# Nanobody variants against a DUF465 domain-containing protein

The target is a DUF465 domain-containing protein from Pseudomonadota: MSHTPFELSEEFPEYAPLIQKMNKGDAHFQRLTEAYHTLNRYVHRAESDIEPTSHQYLEEMKVRRSHLKDEILQMLKTGSEKPESDTPSSENPSIHSDF

Our starting nanobody, numbered sequentially along its chain, is: QVQLVESGGGLVQAGGSLRLSCAASGRTLSIFQVGWYRQAPGKQRELVAAISVMGNTKYGDFVKGRFTISRGNAKNTVYLQMNSLSVEDTAVYYCAAQILANIFEAPSSPDEVDYWGQGTQVTVSS

Every structure and change in binding that follows is a computed prediction, with no measurement behind it.

## Trial 1: I31Q + M54L

We begin with I31Q + M54L, which comes out far behind the start in the prediction. Originally, I31 in CDR1 rests against the target's H67, L68 and E71, and M54 in CDR2 against its Y57 and M61. The variant cannot be placed with confidence. Polar glutamine may spoil a hydrophobic contact, but we can't separate the two replacements, and we keep neither.

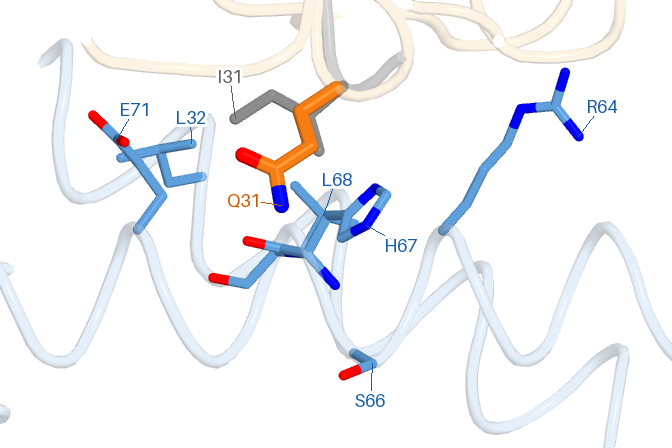
I31Q, overlaid on the earlier pose near target H67, L68 and E71, with the old side chain gray, the new one orange and target residues blue. The close-ups each come from a single predicted structure, whose polar contacts are dashed; the text counts only contacts that most of the models share.

## Trial 2: I99L + A101R

In CDR3, I99L + A101R leaves predicted binding about level. Leucine still touches the target's R31 and L32 but loses a backbone hydrogen bond to R31. Arginine keeps alanine's contact with target E34 and adds a salt bridge. Those opposite charges look attractive, yet the pair brings no net gain, so the start stands.

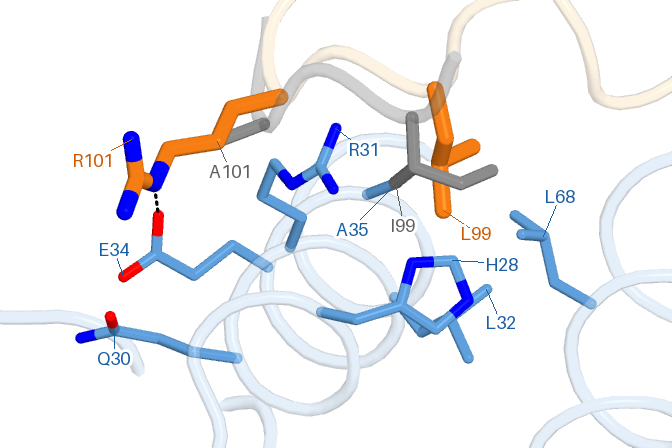
I99L + A101R beside target R31, L32 and E34.

## Trial 3: S30D

S30D, in CDR1, is predicted to strengthen binding greatly. Serine hydrogen-bonds to the target's H67; aspartate does too, and also lies against both R64 and H67. Elsewhere, the binder's M54 reaches target L39. A negative charge plausibly suits the neighborhood of the positive R64, although no salt bridge appears. This becomes the best design so far.

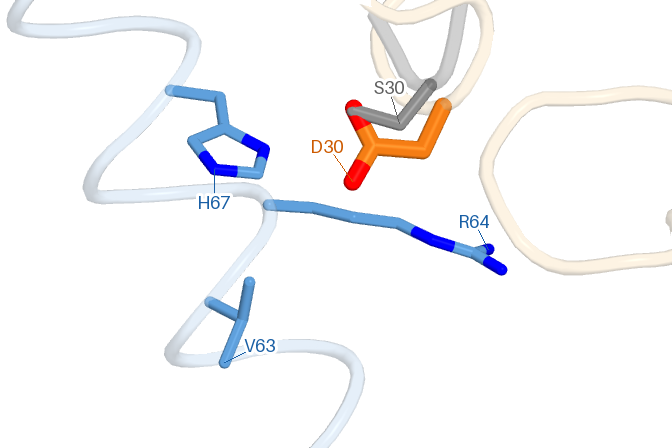
S30D with target V63, R64 and H67.

## Trial 4: V53I + M54F

With V53I + M54F in CDR2, the design falls behind in the prediction. Position 53 retains its backbone hydrogen bond to target R64. Phenylalanine meets the same target residues that methionine now does: L39, Y42, Y57 and M61. The contacts reveal little, though the added bulk may fit poorly. We drop both replacements.

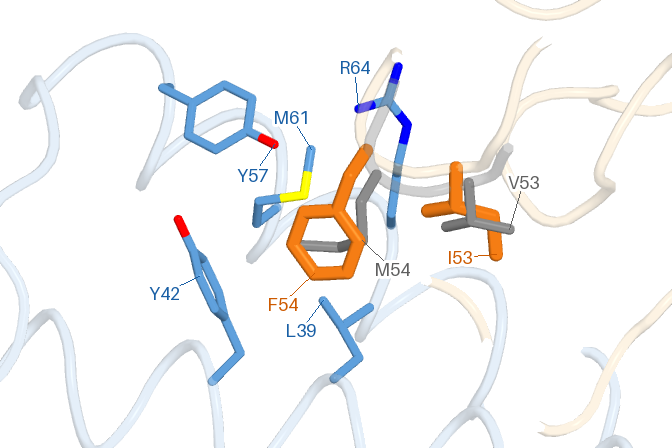
V53I + M54F among target L39, Y42, Y57, M61 and R64.

## Trial 5: M54Q + I99L

M54Q + I99L is predicted to weaken binding sharply, and is set aside. Glutamine hydrogen-bonds to the target's Y57 and touches M61, but gives up methionine's packing against L39, Y42 and Y57. The binder's position 99 keeps all its contacts, so suspicion falls on placing a polar amide in a largely hydrophobic patch.

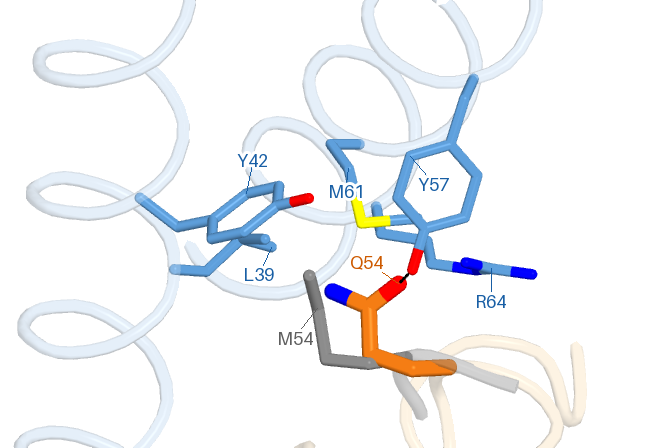
M54Q facing target L39, Y42, Y57 and M61.

## Trial 6: D30I

D30I comes out behind in the prediction. Isoleucine still leans on the target's R64 and H67, but it has no charge and loses the hydrogen bond to H67. The binder's M54 also parts from target L39 and Y42. Packing alone seems insufficient to replace aspartate, which stays.

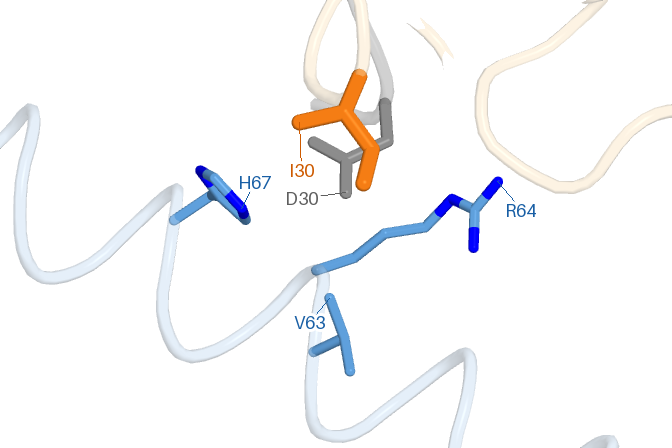
D30I next to target R64 and H67.

## Trial 7: D30T + A101Y

The prediction puts D30T + A101Y far behind. Threonine preserves the hydrogen bond to target H67, and tyrosine touches target E34 as alanine does. However, the nanobody shifts, and its M54 again leaves the target's L39 and Y42. The lost charge, the bulky ring or both could be responsible. Neither replacement goes forward.

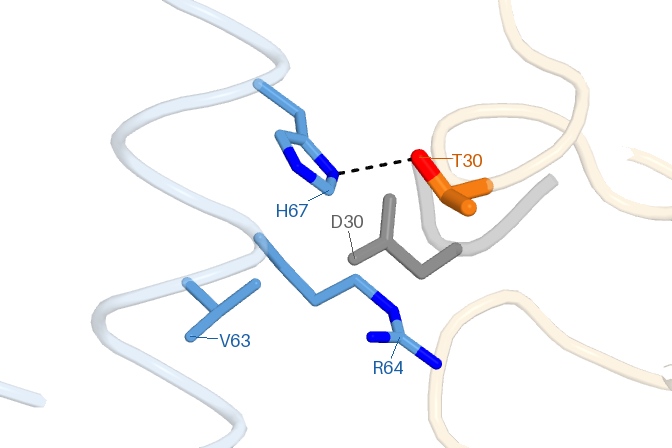
D30T alongside target V63, R64 and H67.

## Trial 8: Q33S + I99L

Q33S + I99L comes out ahead in the prediction. Position 33, in CDR1, has no consistent target contact before or after. Leucine, like isoleucine, sits against the target's H28, R31 and L32, with a backbone hydrogen bond to R31. The binder's A101 gains a contact with target R31. We can't divide the credit here, and both replacements join S30D in the best design so far.

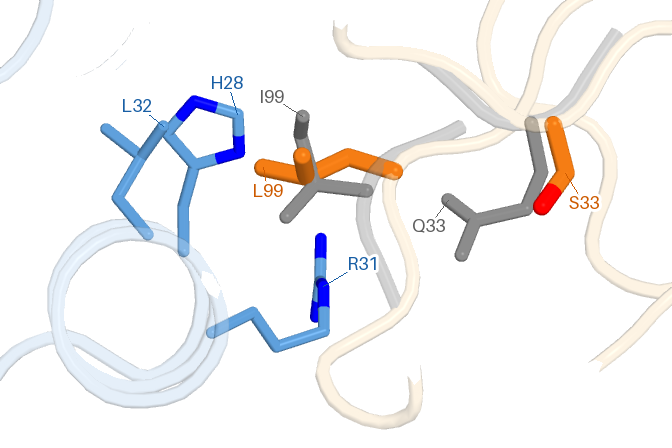
Q33S + I99L with target H28, R31 and L32.

## Trial 9: L99I

Now take L99I alone: it is predicted to weaken binding. The contacts at 99 are unchanged, though the binder's T28 loses touch with target H67. This isolates a preference for leucine in this background, perhaps because its branching fits the target helix better. We retain L99, and the contribution of Q33S remains unknown.

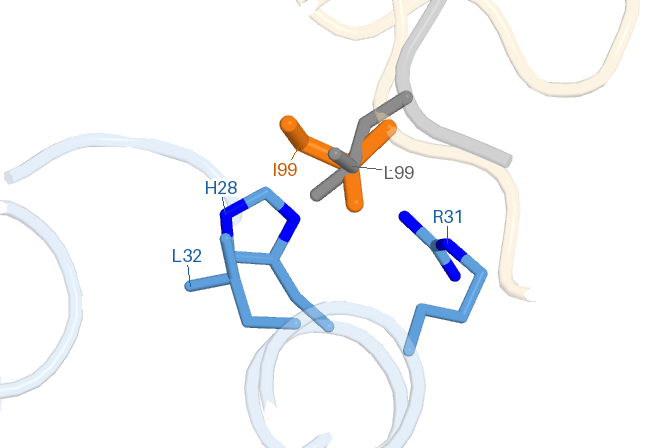
L99I against target H28, R31 and L32.

## Trial 10: L100M + I103M

L100M + I103M, both in CDR3, lands behind in the prediction. Either residue at 100 only grazes target A35. At 103, isoleucine covers the target's A35, T38 and L39, whereas methionine meets L39 and L68, and the nanobody moves. A compact, branched side chain may seat this loop better, though the pair can't prove it. We discard both.

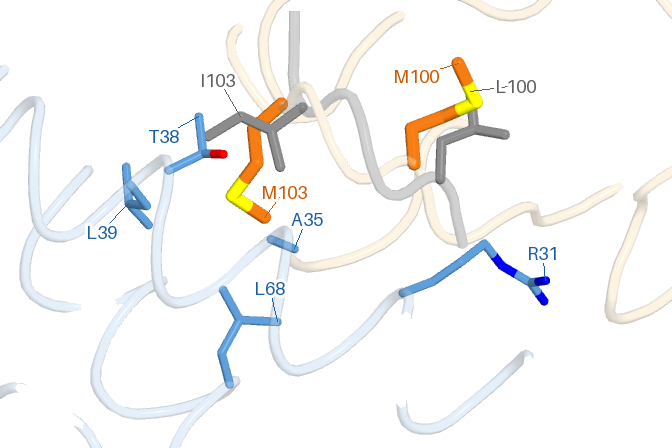
L100M + I103M near target A35, T38, L39 and L68.

## Trial 11: R27P

R27P, in CDR1, makes little difference to predicted binding. Arginine forms a salt bridge with the target's E71, which proline hardly reaches. So that bridge may contribute little, as often happens when water competes for the charges. With no gain, R27 stays.

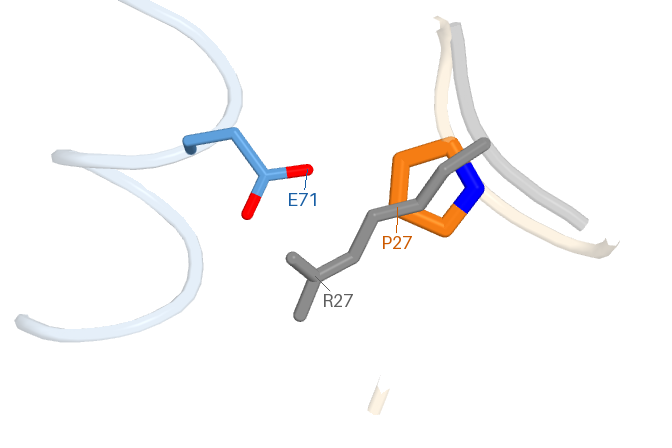
R27P beside target E71.

## Trial 12: D30S

D30S is predicted to weaken binding substantially. Notice that serine and aspartate both touch target R64 and hydrogen-bond to target H67, so the contacts don't explain the gap. Together with trial 3, this points toward the negative charge as the useful feature. We keep D30.

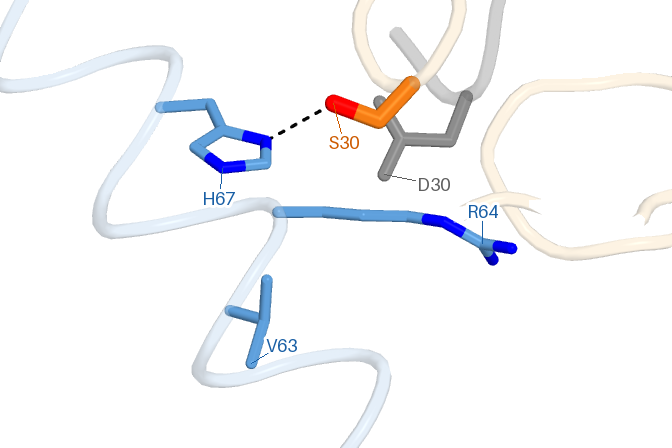
D30S with target V63, R64 and H67.

## Trial 13: T28Y + L100Y

For T28Y + L100Y, the prediction is roughly a tie. In CDR1, tyrosine keeps threonine's contact with target H67 and adds packing and a hydrogen bond with target D70. Position 100 still only brushes target A35. Extra contacts need not bring an advantage, and the best design so far is unchanged.

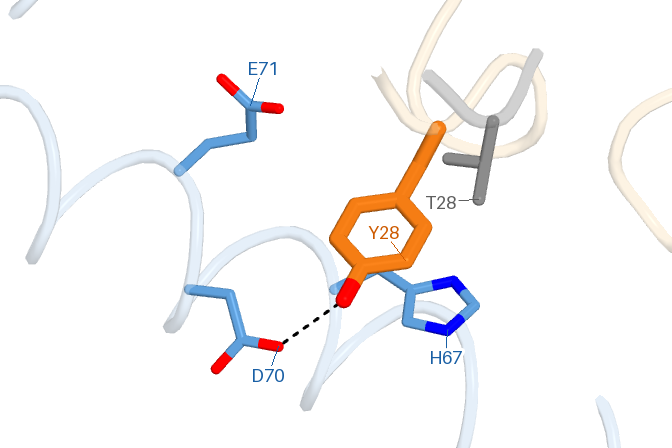
T28Y near target H67, D70 and E71.

## Trial 14: F104I

F104I, in CDR3, is predicted to strengthen binding. Phenylalanine merely skims the target's T38 and Y42, while isoleucine settles against T38. The smaller, branched side chain may fit this helix surface more closely. The gain comes even though the binder's M54 loses packing with target Y57 and M61. We carry F104I forward.

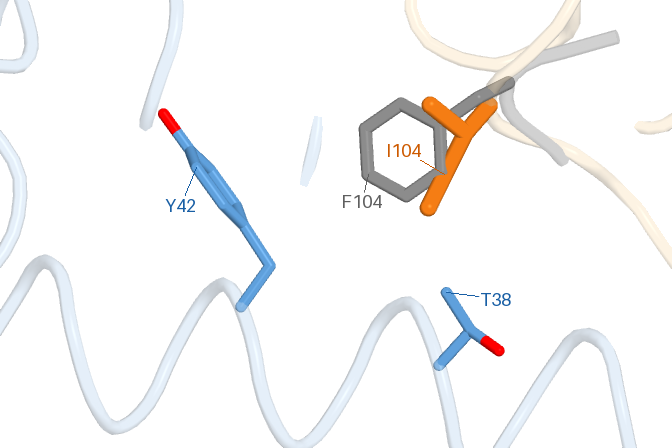
F104I beside target T38 and Y42.

## Trial 15: I31N + V53E

I31N + V53E falls far behind in the prediction. Beforehand, I31 contacts the target's H67, L68 and E71, and V53 makes a backbone hydrogen bond to its R64. Afterward, there is no reliable bound arrangement. As in trial 1, a polar residue at 31 is a suspect, but again it has company. Both replacements are dropped.

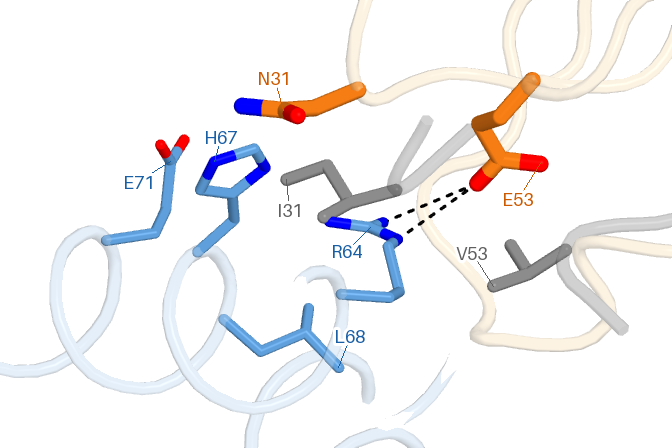
I31N + V53E with target R64, H67, L68 and E71.

## Trial 16: L100Q + I104T

Predicted binding holds about steady with L100Q + I104T. Glutamine, like leucine, scarcely meets the target's R31 and A35, and threonine loosens the contact with T38. Meanwhile, target R31 gains packing from the binder's L99 and a salt bridge from its D114, which may compensate. We stay with L100 and I104.

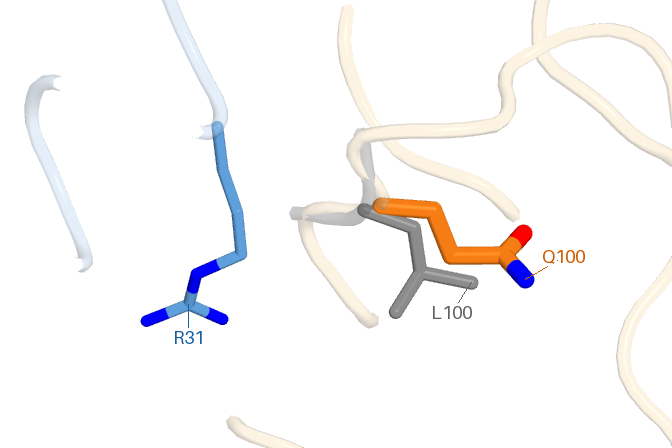
L100Q next to target R31.

## Trial 17: V53I

On its own, V53I comes out behind in the prediction. The backbone hydrogen bond to target R64 survives, but the neighboring binder residue M54 trades target L39 for M61, and A101 loses target R31. One extra carbon may be enough to disturb how CDR2 sits, consistent with trial 4. Valine remains.

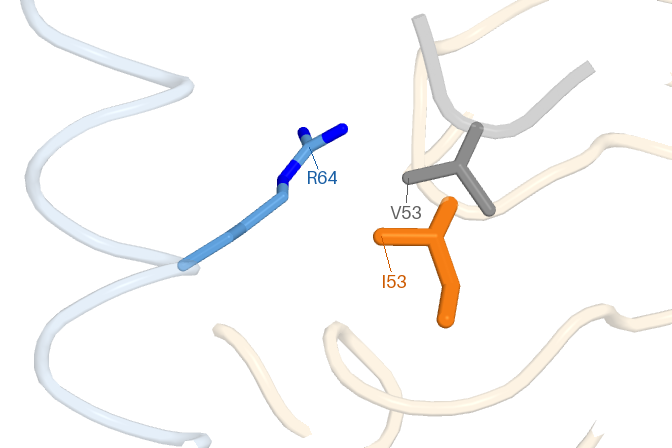
V53I beside target R64.

## What this target wants from a binder

The best design overall carries S30D + Q33S + I99L + F104I and comes out far ahead of the start in the prediction, with a confidently modelled interface.

Here is its sequence: QVQLVESGGGLVQAGGSLRLSCAASGRTLDIFSVGWYRQAPGKQRELVAAISVMGNTKYGDFVKGRFTISRGNAKNTVYLQMNSLSVEDTAVYYCAAQLLANIIEAPSSPDEVDYWGQGTQVTVSS

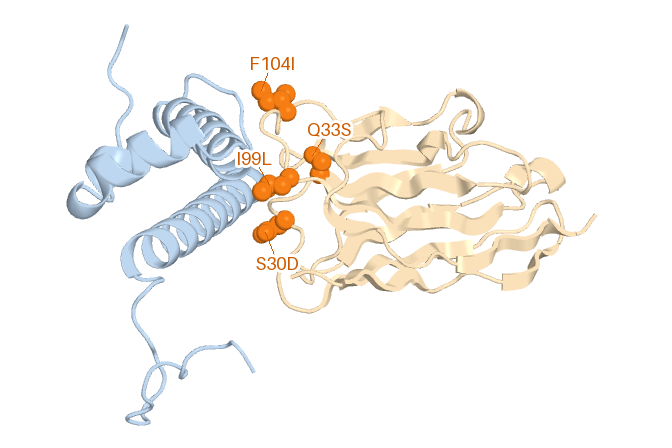
The whole final complex, with the target pale blue, the binder pale orange and side chains that differ from the start as orange spheres.

So what do the predictions favor against these helices? The clearest preference is aspartate at binder position 30, beside the target's R64 and H67. Around it, they favor medium-sized hydrophobic side chains. In CDR1, I31 meets target H67, L68 and E71. In CDR2, a small V53 bonds through the backbone to target R64, and M54 lies against target L39 and Y42. In CDR3, L99 meets target H28 and L32, while I103 and I104 together cover target A35, T38 and L39. The evidence for 31, 54 and 103 is less direct, because it comes from paired replacements.

The predictions argue against losing the charge at 30 or enlarging 53 to isoleucine, and probably against polar residues at 31 and 54. Positions 27, 28 and 100 look more tolerant. Overall, they favor one well-placed negative charge and closely fitting hydrophobic side chains over added bulk or extra bonds at the edges.